User: The target is a DUF4198 domain-containing protein from Sphingomonadaceae, possibly a single domain of it: GSEAPIENKATGRYRSTFDVHLTQKGTWRIASVADMLMGSYDLDGKTERLPRGTTAANLAERLPAGATNVRTAEANNRNEIFVTVGEPTTTLFAPTGKGIELVPVTHPNDLFAGETATFQFLLDGKPAAGLPVTVIPGGIRYRDQLGQMDLKTGADGKVAISWPEPGMYWLNVTTPQAEREDGAGGPPPLARRASYVTTLEVMAP

The starting design is a 69-residue minibinder: GNVVEIPFEELIAPELVPDEDSEEAFDAFFDLSPGSGLAAYYDPEEGIARVLLFLHPADLDDADLLRDR

Modelled complex:
């Protein structure tokens, strides 16, 4: 890959635009990846939380002198889209092994209203059961209901999704949120967190 | 191969940010996407995917913290 894989970046508060040169035929995966750390440490007999925005790169600066028993868990977010040049392919996709990742059983650029697509989701490189999957059709402004579909991955990490209408769909997969007791407050327990989003075009039949 | 991975903080770096023309553009985008997402248009003559990253307000706190670092 090139040292400058994106061009013509323009960044606003609510959006960023950029260009990617697609130099080979086949399906491309374009992803925005955020990797952060959650956690805690002990200082002066008390347990303290790591500040929000802590990453592997800034962890040492975020720990005060005298901190001990540092405990961290990764928080990984992946937002991606698939773009095909010519014929669809899947042979150039290797999972990174980190966070939630989609393995195409149905190709993500080959979706049609009235049909069912199957996707497999990995967590840290392994098929992951029981992950909540949220699918919401776009065009929310033009209707009174969100149209949300709530699904879960099966034992093999797979989920089957039926598309009622053509259009753009927002798909989100997350690790389950740890529960708190009765709303007494306090920080949630330290837990592995990952989230995945892809935006999918469903074509008319 | 056919993979482009971009650290999120590179897409939100504190550069001279054009003021988005209005809150209406922001509100209209939320009516189209319930969360942060990517959209792309492929220009076959130039061989370029033109990509938009939308940031949902729920994700702006983390983006702001990364921009400050």
């Amino acid at each position: 890959g090139s040292e400058a894989p994106i061009e013509n970046k323009a960044t606003g508060r609510y959006r960023s635009t950029f260009d990617v040169h697609l130099t080979q035929k086949g399906t491309w995966r374009i992803a925005s990846v955020a990797d952060m750390l959650m956690g805690s440490y002990d200082l002066d007999g008390k347990t303290e939380r790591l500040p929000r925005g802590t990453t592997a790169a800034n962890l040492a600066e975020r720990l005060p002198a005298g901190a001990t028993n540092v405990r961290t868990a990764e928080a990984n977010n992946r937002n991606e889209i698939f773009v095909t040049v010519g014929e669809p392919t899947t042979t150039l996709f290797a999972p990174t092994g980190k966070g939630i990742e989609l393995v195409p059983v149905t190709h993500p650029n080959d979706l049609f209203a009235g049909e069912t697509a199957t996707f497999q989701f990995l967590l840290d490189g392994k098929p992951a059961a029981g992950l909540p999957v949220t699918v919401i059709p776009g065009g929310i402004r033009y209707r009174d209901q969100l149209g949300q579909m709530d699904l879960k991955t099966g034992a093999d990490g797979k989920v089957a999704i039926s598309w009622p209408e053509p259009g753009m769909y927002w798909l989100n997969v997350t690790t389950p949120q740890a529960e708190r007791e009765d709303g007494a407050g306090g920080p949630p327990p330290l837990a592995r967190r990952a989230s995945y989003v892809t935006t999918l075009e469903v074509m008319a039949p | 191969g056919n993979v482009v991975e971009i650290p999120f903080e590179e897409l939100i770096a504190p550069e001279l940010v054009p003021d988005e023309d209005s809150e209406e553009a922001f509100d209209a985008f939320f009516d189209l996407s319930p969360g942060s997402g990517l959209a792309a248009y492929y220009d076959p003559e130039e061989g370029i995917a033109r990509v938009l990253l939308f940031l949902h307000p729920a994700d702006l706190d983390d983006a702001d913290l990364l921009r400050d670092r």

Where do they meet?

Model: Mostly along the target's strands. The binder's first strand pairs with target Arg29 to Val33, and its third with target Ser16 to Leu22. Binder Ile6, Leu11 and Val51 gather around target Phe18, while the first helix reaches target Ile136, Ile140 and Trp170. Every structure and binding verdict here comes from computation, not experiment.

User: What does p.Pro34Ala do in the binder's first helix?

Model: It scores level with the start. Proline rests against target Ile136, Ile140 and Trp170, and the smaller alanine gives up Ile140. The backbone of binder Ser36 also loses its hydrogen bond to target Asn79, while binder Glu23 meets target Tyr14. The starting design remains the current lead.

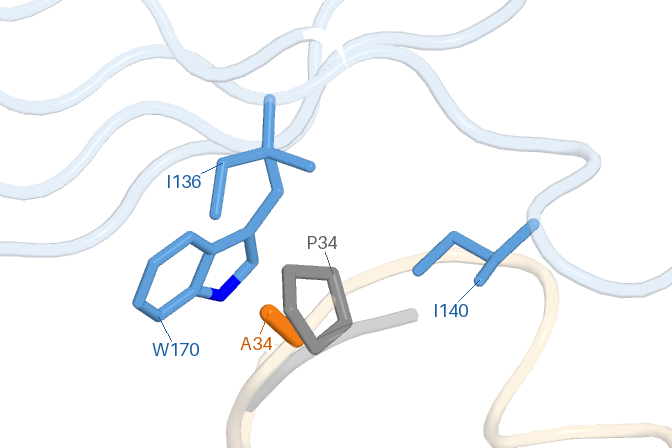
The p.Pro34Ala edit, with the old side chain gray, the new one orange, and target Ile136, Ile140 and Trp170 blue. Throughout, dashed lines are the polar contacts of just the one model drawn; some don't hold up in repeat predictions, and the text doesn't count them.

User: How about p.Leu65Glu in the second helix?

Model: Predicted binding hardly changes, so leucine stays. Both side chains lie against target Arg52. Glutamate could complement that positive charge, but no salt bridge appears.

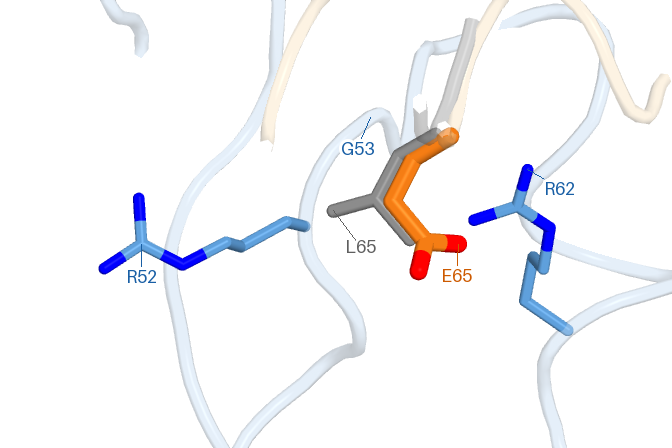
The p.Leu65Glu edit beside target Arg52, Gly53 and Arg62.

User: And p.Leu32Met, back in the first helix?

Model: This round is a tie, and the edit is dropped. Leucine only grazes target Gly138 and Gly139, and methionine just brushes Gly138, so neither seems to contribute much. A new salt bridge from binder Asp61 to target Arg52 brings no overall benefit.

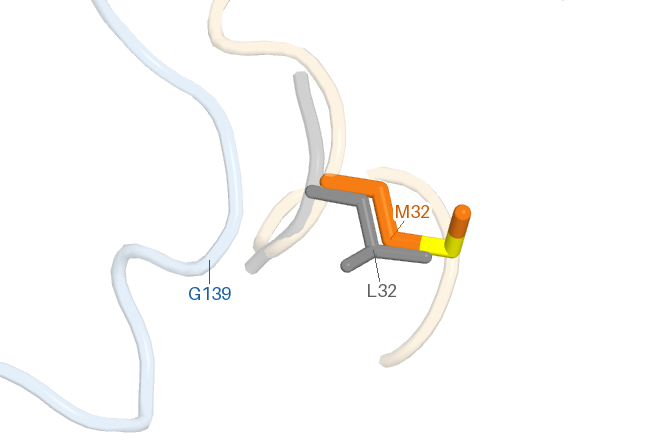
The p.Leu32Met edit near target Gly139.

User: What happens with a polar side chain at binder position 34, p.Pro34Gln?

Model: The modelled interface holds steady, and proline stays. Glutamine keeps target Ile136 but trades Ile140 and Trp170 for Leu146. Elsewhere, binder Asp31 loses its salt bridge to target Arg141 as binder Asp21 gains one to target Arg15, changes that may offset each other.

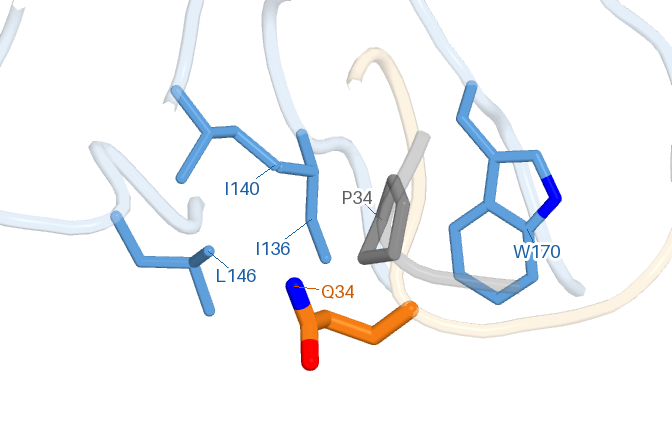
The p.Pro34Gln edit among target Ile136, Ile140, Leu146 and Trp170.

User: What about p.Leu52Met in the third strand?

Model: It scores alongside the current lead and is not kept. Methionine covers target Arg15 and Thr17 as leucine does, suggesting that either similarly sized hydrophobic side chain serves.

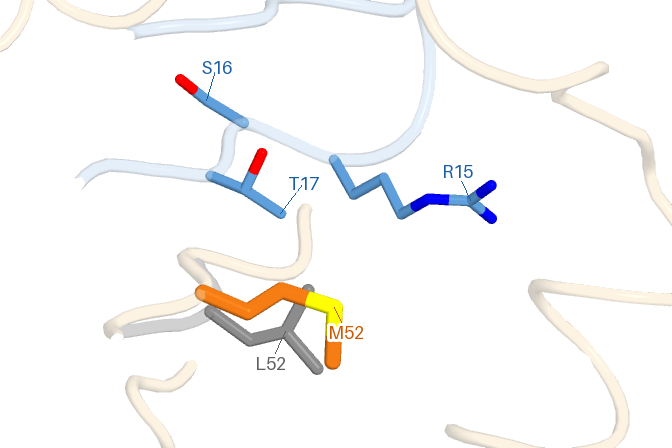
The p.Leu52Met edit with target Arg15, Ser16 and Thr17.

User: How does adding a charge with p.Pro34Glu turn out?

Model: There is neither a predicted gain nor a loss, so the current lead stands. Like glutamine, glutamate touches target Ile136 and Leu146 and leaves Ile140 and Trp170. Their shared carbon stem may matter more here than the charge at the tip.

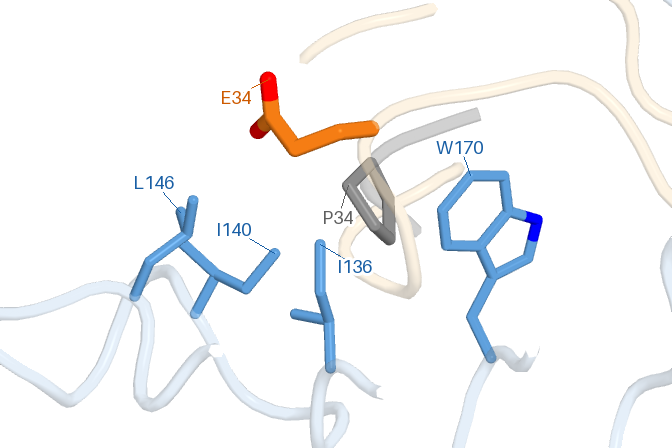
The p.Pro34Glu edit with target Ile136, Ile140, Leu146 and Trp170.

User: And the branched option, p.Pro34Val?

Model: It scores about the same and is set aside. Like alanine, valine retains target Ile136 and Trp170 but loses Ile140. In this pose, the position appears to tolerate quite varied chemistry.

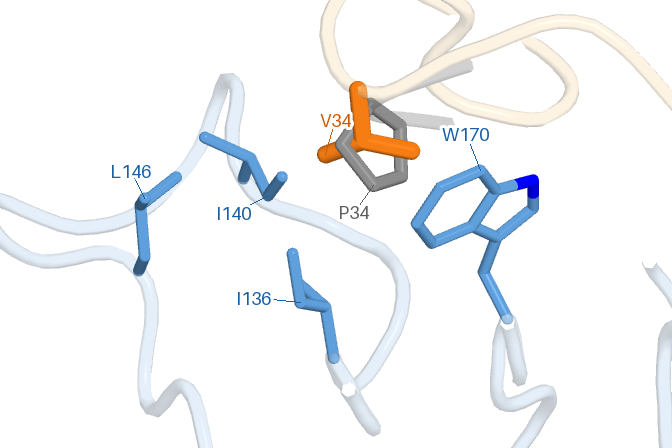
The p.Pro34Val edit near target Ile136, Ile140, Leu146 and Trp170.

User: What does p.Leu11Ser do in the loop after the first strand?

Model: It causes a large predicted loss and is rejected. Leucine sits against target Phe18, and its backbone hydrogen-bonds to target Thr11 and Ser16. Serine preserves only the Ser16 bond. A small polar side chain cannot cover an aromatic ring as leucine does, so lost hydrophobic contact is a likely cause, perhaps along with a less secure loop.

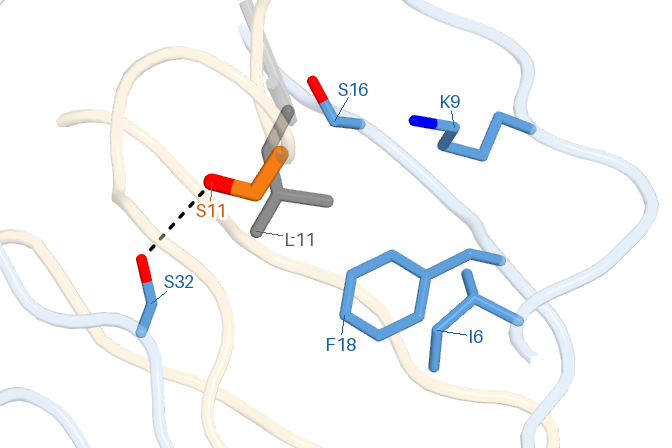
The p.Leu11Ser edit among target Ile6, Lys9, Ser16, Phe18 and Ser32.

User: How does p.Ala39Gly fare in the second strand?

Model: It ties with the current lead, so alanine stays. Either residue only skims target Ile81. The pose shifts, with binder Glu15 gaining a salt bridge to target Arg13 and binder Asp31 losing its bridge to target Arg141, to little net effect.

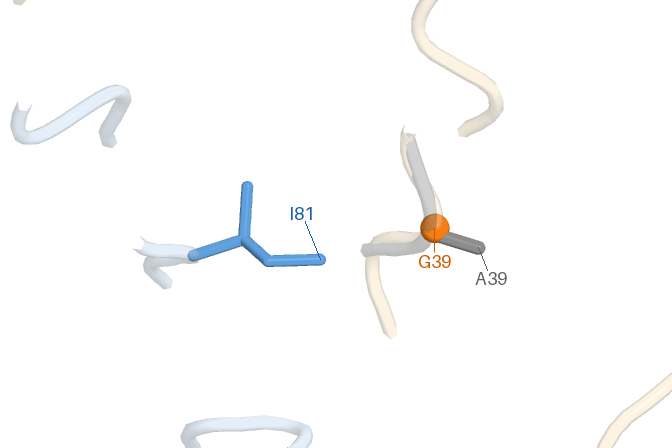
The p.Ala39Gly edit beside target Ile81.

User: What about p.Ile6Tyr in the binder's first strand?

Model: Predicted binding is essentially unchanged, and the edit is left behind. Tyrosine preserves the contacts with target Ile6 and Phe18 and the backbone pairing with Ala31 and Val33. It also reaches target Val20 and hydrogen-bonds to the backbone of target Ala4. There seems to be room for a ring, but extra contacts need not bring an advantage.

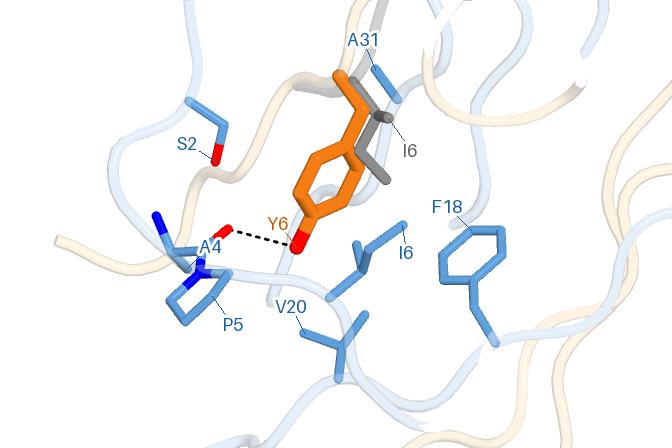
The p.Ile6Tyr edit with target Ala4, Ile6, Phe18, Val20 and Ala31.

User: And p.Arg50Tyr in the third strand?

Model: The modelled interface improves greatly, and this design becomes the current lead. Arginine forms a salt bridge with target Asp19, whereas tyrosine lies against that residue. The pose shifts too: binder Val4 meets target Ala4, binder Ala13 meets target Gly12, and binder Glu23 meets target Arg49. Meanwhile, binder Asp31 and Pro34 leave target Arg141 and Ile136, respectively.

Tyrosine generally suits strands, but the local exchange alone does not explain such a gain. The wider rearrangement may be responsible.

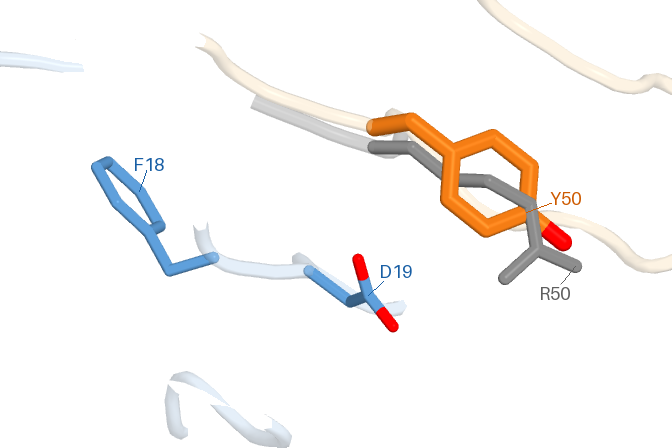
The p.Arg50Tyr edit beside target Phe18 and Asp19.

User: With Tyr50 in place, what does p.Phe54Trp do further along that strand?

Model: It is predicted to impair binding, so phenylalanine stays. In the current lead, phenylalanine nestles against target Trp170, while tryptophan makes only glancing contact with target Tyr14, Arg15, Trp170 and Thr199. Binder Phe30 also loses contact with target Ala34 and its backbone hydrogen bond to target Asn77. The larger ring may be unable to settle into the same space.

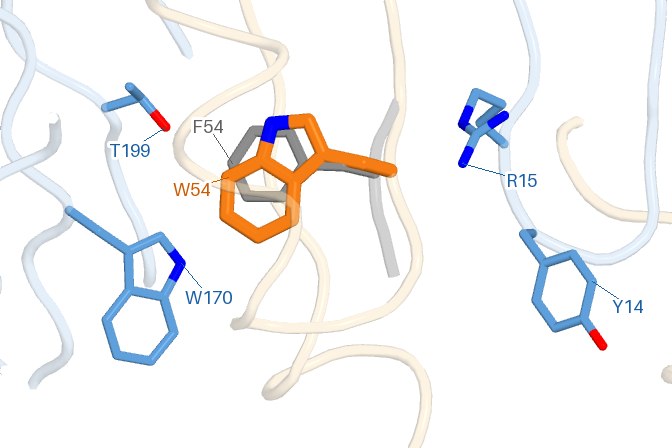
The p.Phe54Trp edit among target Tyr14, Arg15, Trp170 and Thr199.

User: How about p.Glu23Asp in the first helix?

Model: It scores on a par with the current lead and is not adopted. The shorter aspartate still touches target Arg49 but loses glutamate's salt bridge to it, suggesting that this charge pair contributes little.

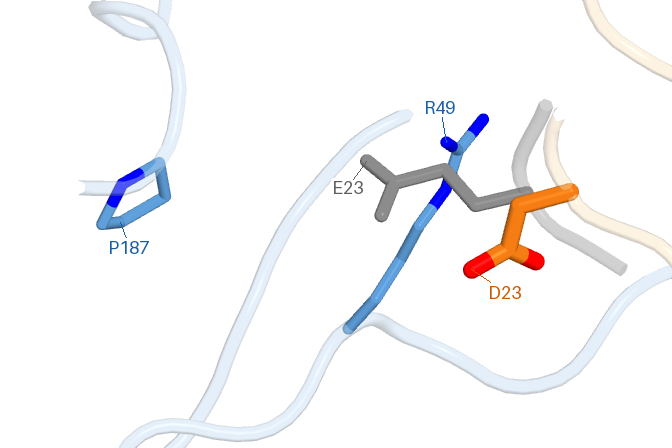
The p.Glu23Asp edit with target Arg49 and Pro187.

User: What does p.Pro34Ala do on the Tyr50 background?

Model: It gives a predicted gain and joins Tyr50 in the current lead. Here proline lies against target Asn77 and Ser195, different neighbours from those in the first round. Alanine only lightly touches these and target Trp170, Asn172 and Val197. Elsewhere, binder Asp21, Glu23 and Phe26 pick up target Pro51, Pro187 and Met38, respectively.

Alanine favors helices and may let this one settle better in the shifted pose, which would fit its neutral result earlier. Binder Phe30 loses the same contacts as with p.Phe54Trp, so those losses alone probably do not explain that setback.

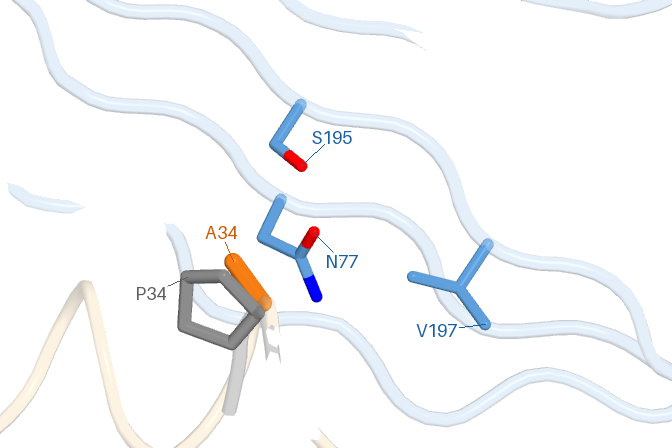
The p.Pro34Ala edit beside target Asn77, Ser195 and Val197.

User: And p.Glu10Asp, in the loop after the first strand?

Model: The prediction is flat, so glutamate stays. Both residues hydrogen-bond to target Lys9 through their backbone, which plausibly makes side-chain length unimportant. Binder Pro18 and Glu23 lose touch with target Arg52 and Pro187, respectively, at no evident cost.

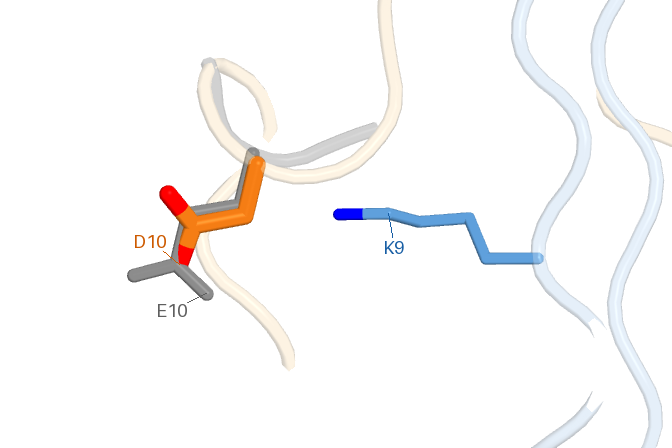
The p.Glu10Asp edit near target Lys9.

User: Which design comes out best overall?

Model: The one carrying p.Arg50Tyr and p.Pro34Ala scores far above the start, and its interface is predicted with confidence. Its sequence is: GNVVEIPFEELIAPELVPDEDSEEAFDAFFDLSAGSGLAAYYDPEEGIAYVLLFLHPADLDDADLLRDR

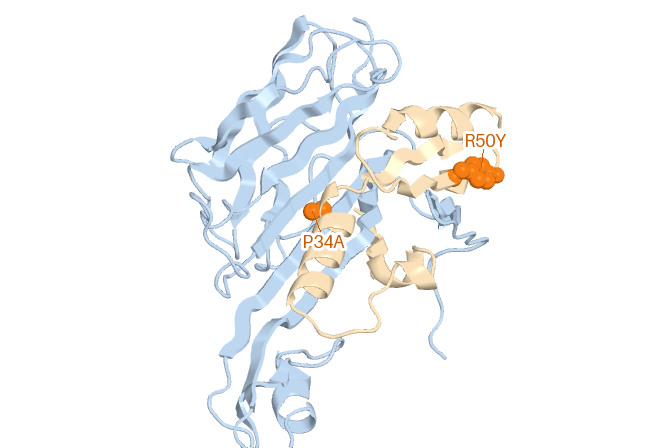
The whole final complex, with the target pale blue, the binder pale orange, and the side chains from p.Pro34Ala and p.Arg50Tyr as orange spheres.

User: What does this target want from a binder?

Model: The predictions favor backbone pairing through the binder's first and third strands, supported by hydrophobic cover of target Phe18 from binder Ile6, Leu11, Leu38 and Val51. Binder Phe30 and Tyr42 also make broad aromatic contacts, though no edit tests them.

The clearest preferences on the binder are hydrophobic leucine over serine at 11, tyrosine over arginine at 50, and phenylalanine over tryptophan at 54, against target Trp170. Small, helix-friendly alanine at 34 helps only once Tyr50 is present, so a neutral edit can be worth revisiting after the pose shifts. Positions 6, 10, 23, 32, 39, 52 and 65 tolerate the replacements tried.

The predictions argue against a small polar residue at 11, a bulkier ring at 54, and assuming that an extra salt bridge or hydrogen bond means a better interface.